The nanobody covered a largely hydrophobic surface on an SRPBCC domain-containing protein from Geobacteraceae, where helical turns, a short piece of strand and neighbouring loops came together. All structures and binding outcomes here were computer predictions based on the modelled interface, not measurements.

Target sequence: MAELTTEITLDAPVERIWQLLTDFGLYPEWNPLFTKATGPVNPGERFDLVVKLPGMDPFPIKPVLQEAEPKSRLSWQSSMISSVVLSWTFCYELHCLSSERLRITQRSLFKGLLSPLFTFAMKKPVTDGMNSLNDALKRWGEKGNVSCMKC

Starting nanobody: EVQLVESGGRLVRTGGSLRLSCAASGFTDDDYVIGWFRQAPGKEREVVAAIARSADLTTHASFVKGRFTISRDNAKNTVYLQMNSLKPEDTAVYYCAAIDLFPSRGRPMPTYWGQGTQVTVSS

Folding the sequences together gives this model.
Amino acid sequence: MAELTTEITLDAPVERIWQLLTDFGLYPEWNPLFTKATGPVNPGERFDLVVKLPGMDPFPIKPVLQEAEPKSRLSWQSSMISSVVLSWTFCYELHCLSSERLRITQRSLFKGLLSPLFTFAMKKPVTDGMNSLNDALKRWGEKGNVSCMKC
Amino acid sequence: EVQLVESGGRLVRTGGSLRLSCAASGFTDDDYVIGWFRQAPGKEREVVAAIARSADLTTHASFVKGRFTISRDNAKNTVYLQMNSLKPEDTAVYYCAAIDLFPSRGRPMPTYWGQGTQVTVSS
């Protein structure tokens, strides 16, 4: 098992960030790592997701949503090739620091026979993609873009 | 074009040894992982071992650990599977596969398969 982790701290209420993460229809507007998401935000159900890693062509996956704990955790898992060869679990963890400040941890967990080889080759693109997502959360989640959210 | 040709599969007795070869060609870069997979009758294809094309990194399924060893000869673009202490349950068609870790044309980890080579282990 191999794990990649990033963290940021934002000046934003957890409610706004949770809405950004769970409104799949808006992903094309703000999310540089997951450029399109379609389907239910229900644990146990499959949805469609397009992943764009820096320096690579976008590719689709069909993950199963694992957790959707309001304002706390959102996670999914996708198998690539087969479940015993390689699986990717991605998790957002939200930790309130105050009413207007939170810490976001992203985790990418790779399991399966190929996980050491995949992580060796893909550590940088995946980490850079996760950091791009963090930058976008800061730009769209903090107070400077309130007018884009008033629908 | 990626091409993979397996060879070396045959009938062997329980406890015997066999080396499978996978001749690989047509790669445009060094970002492929080469793996051995097997499929027994009525079962799904399962991964046996894999090796990074340009690195000293290998992995083996737990059910073959200590008995099978994957290796590579970069000068010959050939990947080997040395199989020792063979058991009847190792009977299967063995496939070599190239796994592109970099997605292309909307497919994650495109996989290119060889034709397969039959290994039969008798009592």

Residues were numbered sequentially along each chain, not by an antibody scheme. The binder's CDR2 lay against target L113 and the helical residues L117 and F120. Its CDR3 reached across helical F118 to the target loop bearing M80 and I81, and to M56 and the strand residue F59. Each round mutated the reference, meaning the best design so far, and was compared with it. Mutations were carried forward only when predicted binding improved.

## Round 1: V33A

Binder V33, in CDR1, rested against target L117. Shortening it to alanine was predicted to leave binding about the same, so the starting design remained the reference. A33 only grazed L117, but binder L101 now reached that residue, amid other gains and losses across the interface. These shifts may have offset the smaller side chain.

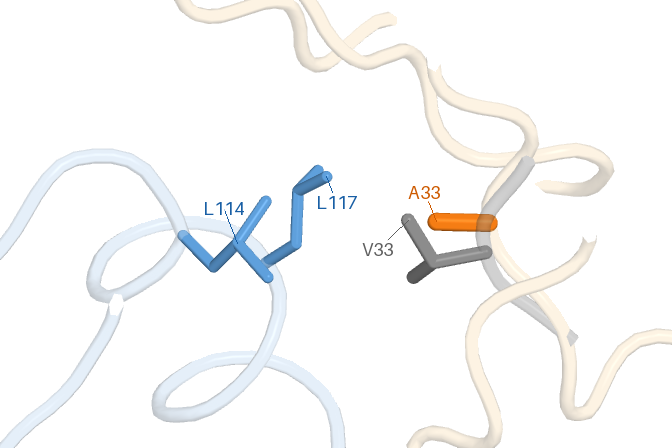
V33A, with the old side chain in gray, the new one in orange, and target L114 and L117 in blue. Only one of the repeated predictions is pictured each time, with dashes for its possible hydrogen bonds; the text goes by what most predictions agree on, which may be fewer bonds.

## Round 2: I51F

I51F put an aromatic ring at a CDR2 position that had only brushed target L117. The variant was a poorer predicted binder and was set aside. It could not be placed reliably on the target, so contacts offered no explanation. Position 51 usually points into a nanobody's core, where a ring might have disturbed the support for CDR2.

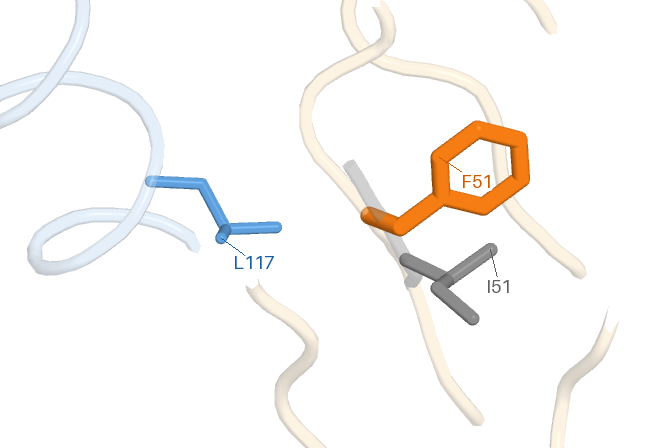
I51F beside target L117.

## Round 3: S104L

In CDR3, S104 made glancing contact with target D57 and was changed to leucine. This was predicted to impair binding, and serine stayed. No dependable pose emerged, although a bulky nonpolar group was plausibly a poor neighbour for a charged aspartate.

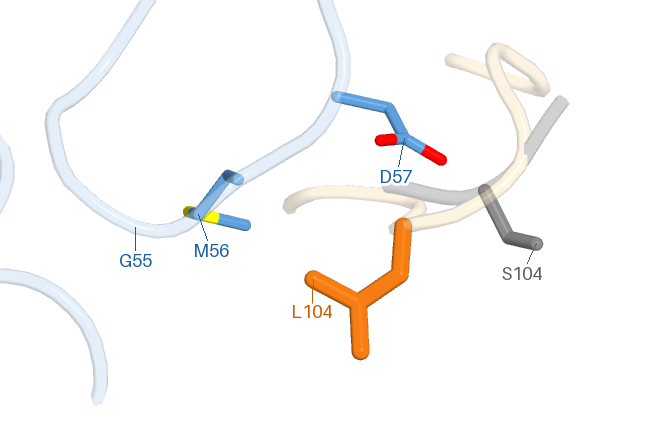
S104L with target G55, M56 and D57.

## Round 4: A52L

The small A52 of CDR2, which scarcely reached target L117, became leucine. The mutation was predicted to boost binding, and this variant became the reference. L52 settled against both L117 and F120 of the target. The longer, branched side chain probably filled space that alanine had left open, shielding more of this nonpolar helical face from water.

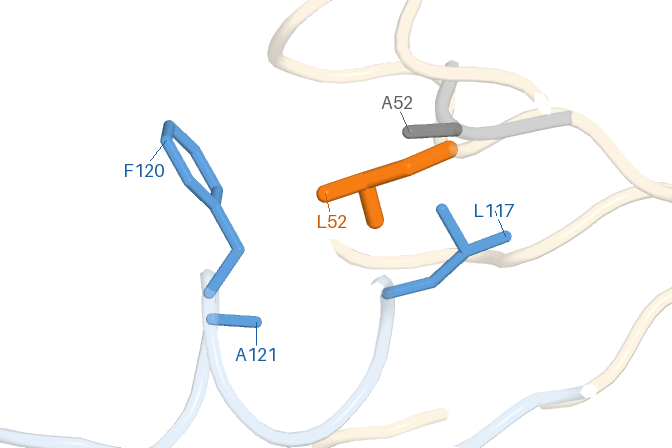
A52L with target L117, F120 and A121.

## Round 5: M109L

M109L exchanged one hydrophobic CDR3 residue for another, where methionine had contacted target M80, L86 and F118. Predicted binding was essentially unchanged, and M109 was retained. Leucine kept the contacts with M80 and F118 while trading L86 for I81, which suggested that this patch accepted different shapes of similar nonpolar bulk.

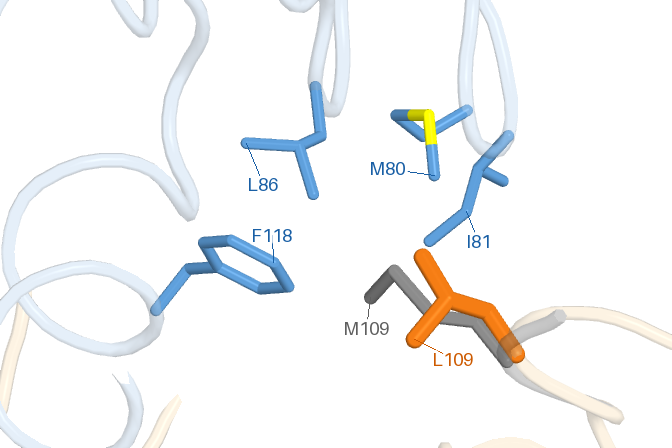
M109L among target M80, I81, L86 and F118.

## Round 6: L52R

Arginine replaced binder L52, which had lain against target L117 and F120. The result was a far poorer predicted binder, and leucine stayed. The complex was too uncertain for its contacts to be read. A likely cause was the cost of pulling a charged group out of water and onto side chains that offered it no hydrogen bonds.

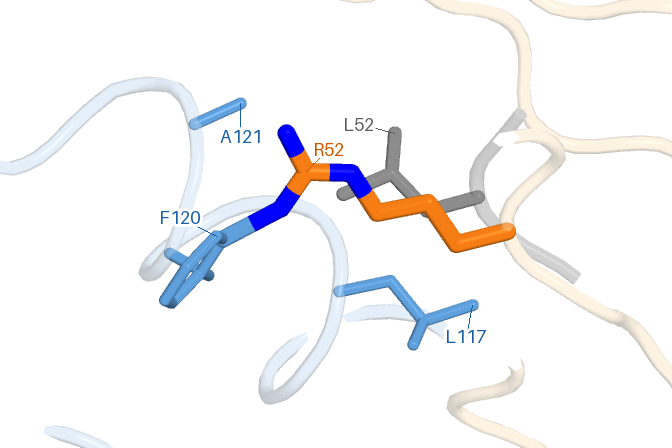
L52R with target L117, F120 and A121.

## Round 7: L57Q

Binder L57, in CDR2, leaned on target F120 and was mutated to glutamine. The change was predicted neither to improve nor to impair binding appreciably, so the reference stood. Q57 still met F120. Its methylene groups may have preserved the contact while its amide remained in water.

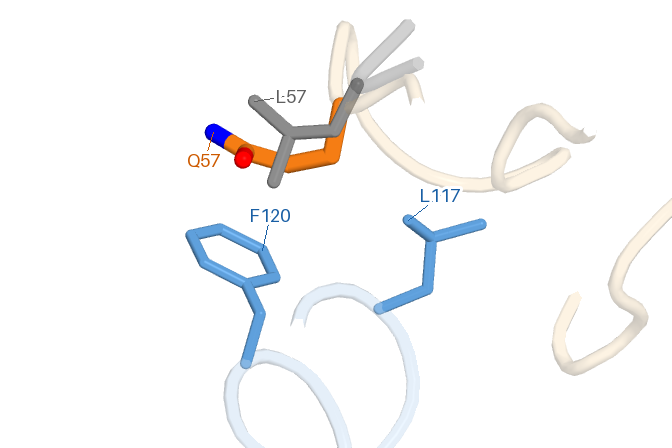
L57Q near target L117 and F120.

## Round 8: M109G

M109G removed the binder side chain that had touched target M80, L86 and F118. This was predicted to diminish binding and was not kept. Glycine made no lasting contact with the target. Binder I99 gained one with target L114, but that apparently did not repay the lost packing, and glycine may also have loosened the loop.

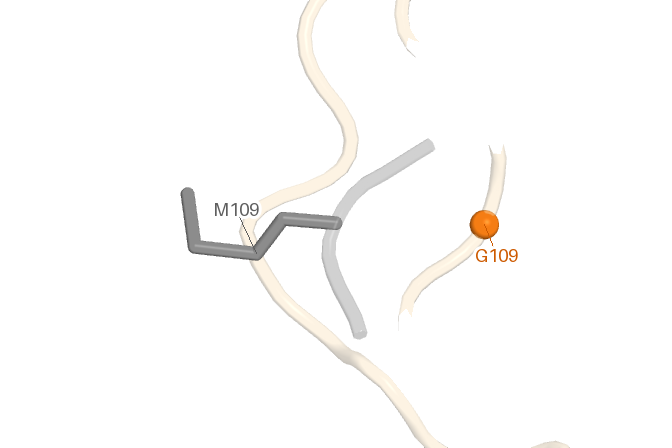
M109G, with the old binder laid onto the new pose.

## Round 9: A50W, L52Y and I99V

Binder A50, which had skimmed target L114 and L117, became tryptophan. At the same time L52, against target L117 and F120, became tyrosine, and I99, against target I81, became valine. The combination was predicted to impair binding severely and was dropped. It gave no trustworthy pose. Two large aromatics close together may have crowded the helical face, but no single mutation could be blamed.

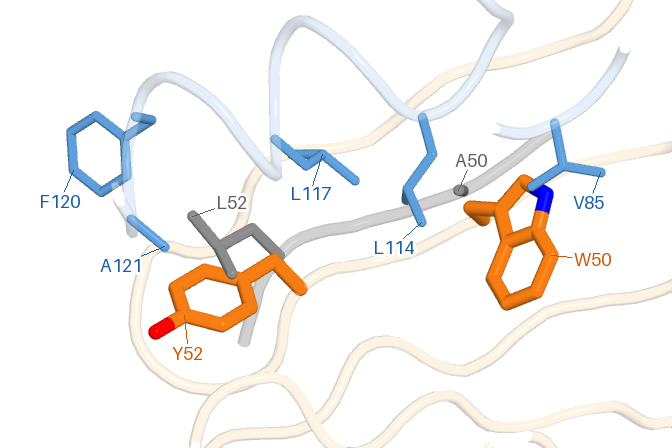
A50W and L52Y with target V85, L114, L117, F120 and A121.

## Round 10: A50L, L101V and F102L

A50L enlarged the binder alanine near target L114 and L117. L101V shortened a residue in light contact with target M56, F118, A121 and M122, and F102L removed a ring resting on M56 and M122. Together they made a much poorer predicted binder, leaving the reference in place. With no reliable pose, the cause remained open, but keeping every side chain hydrophobic had not been enough.

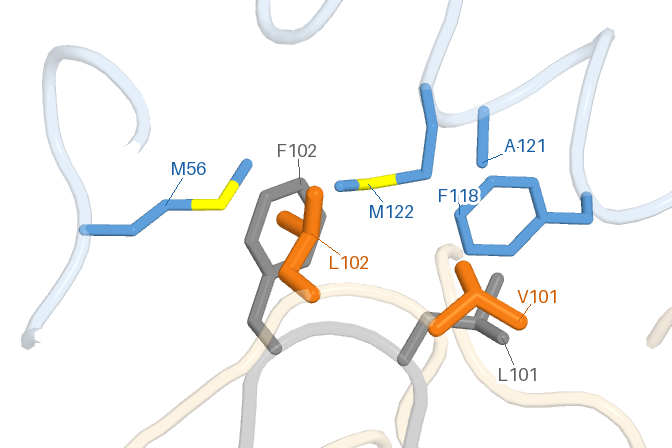
L101V and F102L with target M56, F118, A121 and M122.

## Round 11: T59F

Binder T59 hydrogen-bonded to the backbone of target L113 and sat against L113 and L117. Replacing it with phenylalanine was predicted to diminish binding, so threonine was kept. The ring contacted target L113 and L114, but the hydrogen bond was gone. Binder V47 also parted from target V85, and binder P103 from target M56. The ring probably could not make up for the missing hydroxyl, and its bulk may have shifted the binder.

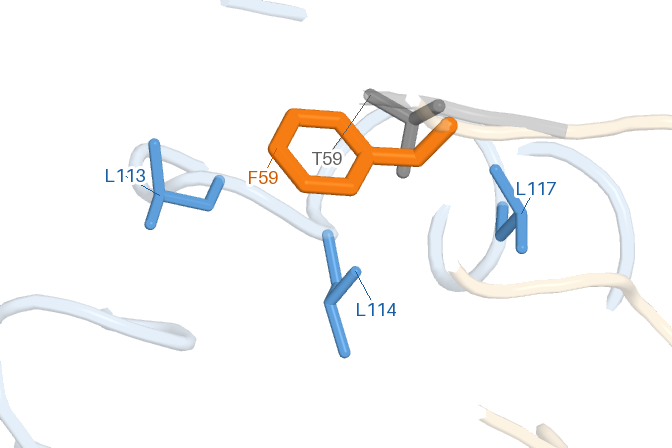
T59F with target L113, L114 and L117.

## Round 12: L52Q

L52Q placed a neutral, polar side chain where the binder's leucine had covered target L117 and F120. This variant was a poorer predicted binder and went no further. Glutamine held on to L117 but lost F120. The same substitution had been tolerated at binder position 57, which suggested that position 52 was more enclosed and more dependent on nonpolar packing.

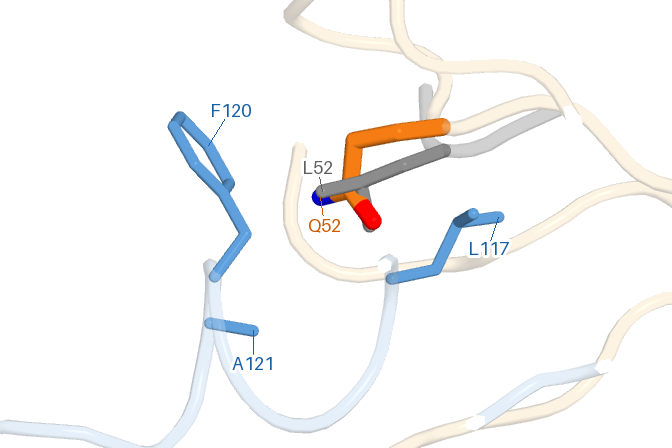
L52Q beside target L117, F120 and A121.

## Round 13: M109A

Binder M109, in contact with target M80, L86 and F118, was trimmed to alanine. The mutation was predicted to impair binding and was discarded. A109 had no stable contact with the target, and although binder I99 picked up target M80, binder P103 lost target M56. Since alanine and glycine both fell short while leucine matched methionine, missing bulk was a likelier explanation than backbone flexibility alone.

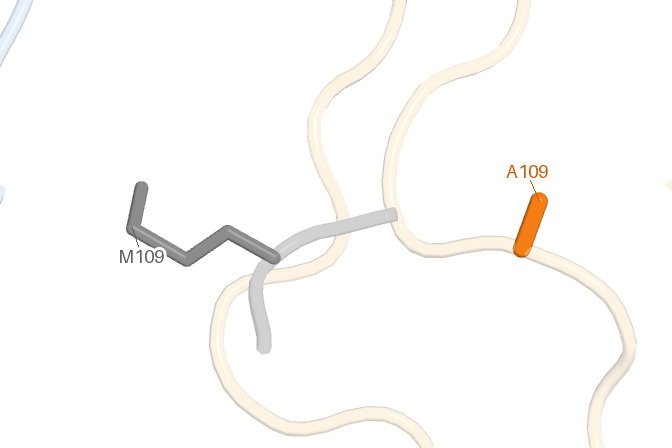
M109A, with the old binder superimposed on the new pose.

## Round 14: F102R, R105G and P108F

In CDR3, F102 had rested on target M56 and M122, R105 had brushed target D57, and P108 had met target F59 and I61. They became arginine, glycine and phenylalanine, respectively. The set was predicted to boost binding greatly, and all three entered the reference.

R102 hydrogen-bonded to the backbone of target G55 while still lying along M56, and G105 stayed in marginal contact with D57. F108 kept the proline's partners and added target M80, while binder L101 gained target M122. Both the new hydrogen bond and the ring's wider nonpolar coverage plausibly helped, though this round could not separate the three mutations.

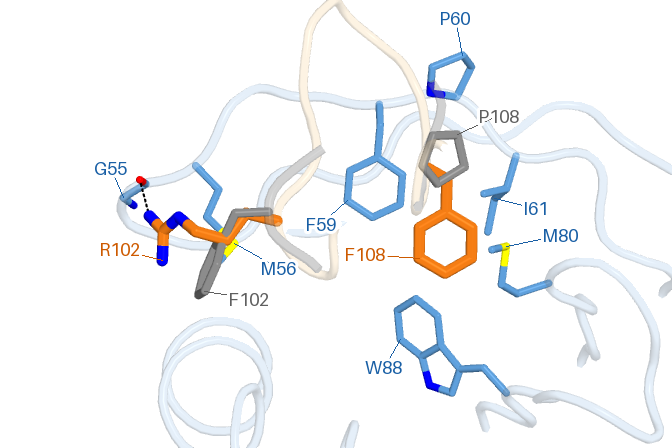
P108F and F102R with target residues including G55, M56, F59, I61 and M80.

## Round 15: T111M

T111, late in CDR3, had only just reached target I81 and was changed to methionine. The variant was a better predicted binder and took over as the reference. M111 now packed against I81, probably because a long, flexible, nonpolar chain could span a gap that threonine could not. The gain came even though binder L101 lost its packing with target F118 and M122, and binder R102 with target M56.

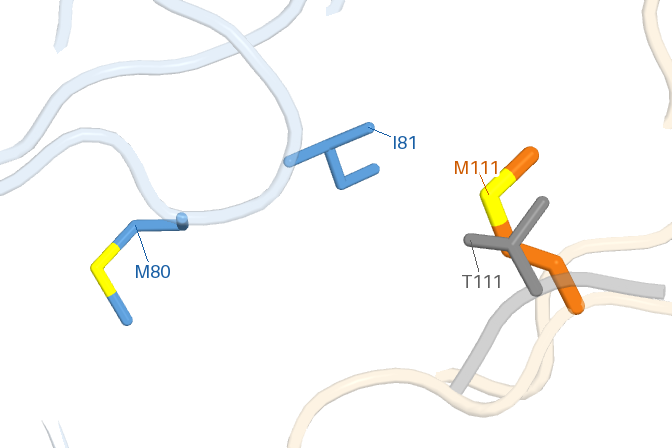
T111M beside target M80 and I81.

## Round 16: D100P, S104R and F108P

D100P altered a binder residue with no persistent target contact, and S104R one that grazed target D57. F108P restored proline where the ring had touched target F59, M80 and F118. These mutations were predicted to diminish binding, and none was kept.

Neither P100 nor R104 engaged the target consistently, so no stable salt bridge to D57 appeared. P108 reached only target F59 and I61. Binder V33 and L101 gained target F118 and binder M109 gained M80, while binder I99 lost I81. Losing the ring may have mattered, but the other two mutations could also have reshaped the loop.

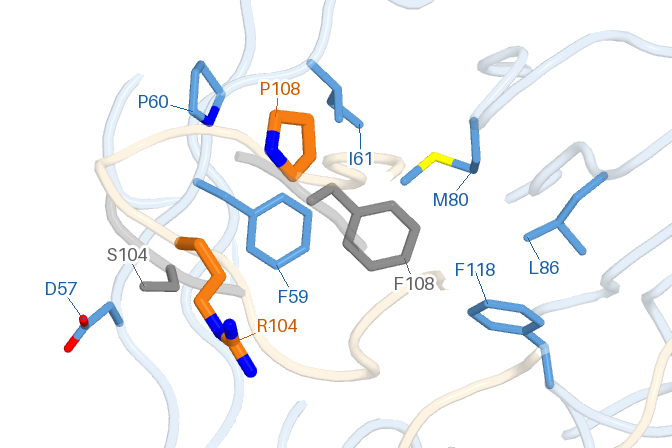
F108P and S104R with target residues including D57, F59, I61, M80 and F118.

## Round 17: T59L, P103E and R107K

Leucine replaced binder T59, which had touched target L113 and L117 and bonded to the L113 backbone. P103, against target M56 and F59, became glutamate, and R107, at the fringe of target F59, became lysine. This set was predicted to impair binding sharply and was rejected. No pose was secure enough to interpret. Removing the hydroxyl and placing a charge beside nonpolar residues were both plausible causes, but neither was isolated.

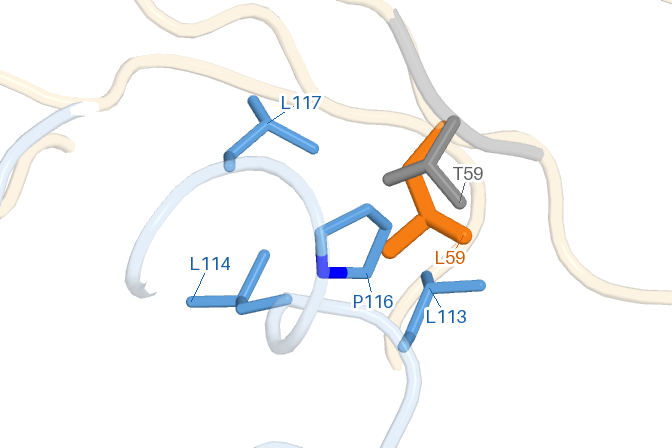
T59L with target L113, L114, P116 and L117, the variant laid onto the earlier design's pose.

## Round 18: R102I

Binder R102, hydrogen-bonded to the backbone of target G55, was mutated to isoleucine. That made a poorer predicted binder, so arginine remained. I102 lay against target M56 and M122 but could not form the side-chain bond. Elsewhere, the backbone of binder G105 bonded to target D57, F108 traded target F118 for I61, and M109 gained target M80, while P103 lost target M56 and F59. The new contacts apparently did not compensate, suggesting that the arginine's bond helped to position CDR3.

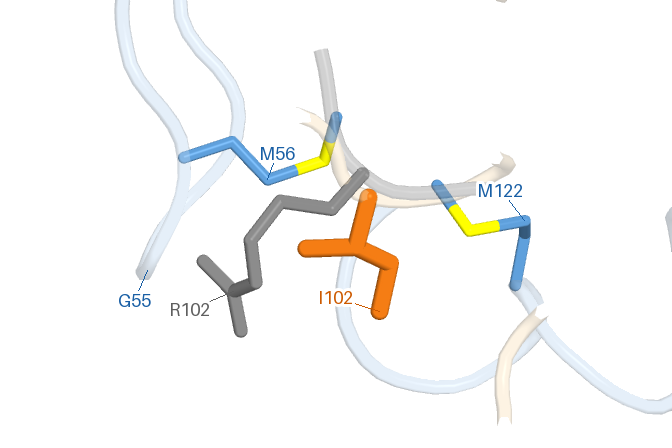
R102I with target G55, M56 and M122.

## The best design and what the target favored

The best design overall came from round 15 and carried A52L, F102R, R105G, P108F and T111M. It was a far better predicted binder than the start, and its interface was modelled with confidence.

Final nanobody: EVQLVESGGRLVRTGGSLRLSCAASGFTDDDYVIGWFRQAPGKEREVVAAILRSADLTTHASFVKGRFTISRDNAKNTVYLQMNSLKPEDTAVYYCAAIDLRPSGGRFMPMYWGQGTQVTVSS

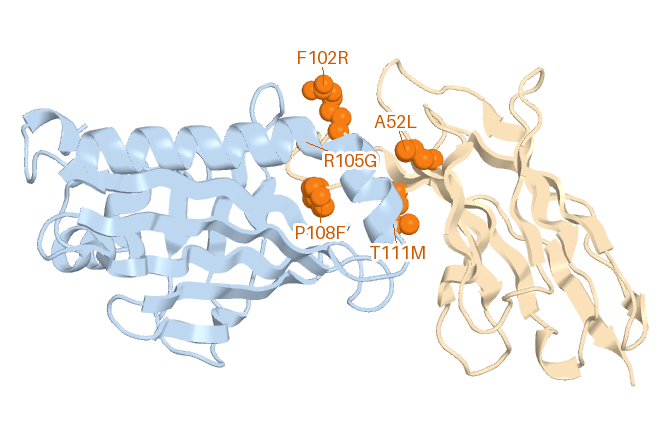
The whole final complex, with the target in pale blue, the binder in pale orange and the side chains that differ from the start as orange spheres.

Against the target's helical face at L117, F120 and A121, the predictions favored leucine at binder position 52 over a small, polar or charged residue. Nearby they favored threonine at binder position 59, bonded to the backbone of target L113. Binder V33, V47, A55 and L57 completed this side of the interface, with alanine tolerated at 33 and glutamine at 57.

In CDR3, the predictions favored substantial nonpolar side chains: methionine or leucine at 109 against target F118, and methionine at 111 against target I81. Arginine was preferred to isoleucine at 102, where it reached the backbone of target G55. The best design also set P103 and an aromatic F108 against target F59, and I99 against target I81, though these positions were varied only in combinations.

The changes to avoid, by these predictions, were charge or polarity at binder position 52, a very small residue at 109, phenylalanine at 51, leucine at 104 and, less certainly, added bulk at 50. Even on so hydrophobic a surface, the predictions favored keeping the hydrogen bonds from binder positions 59 and 102 to the target backbone over exchanging them for nonpolar contact.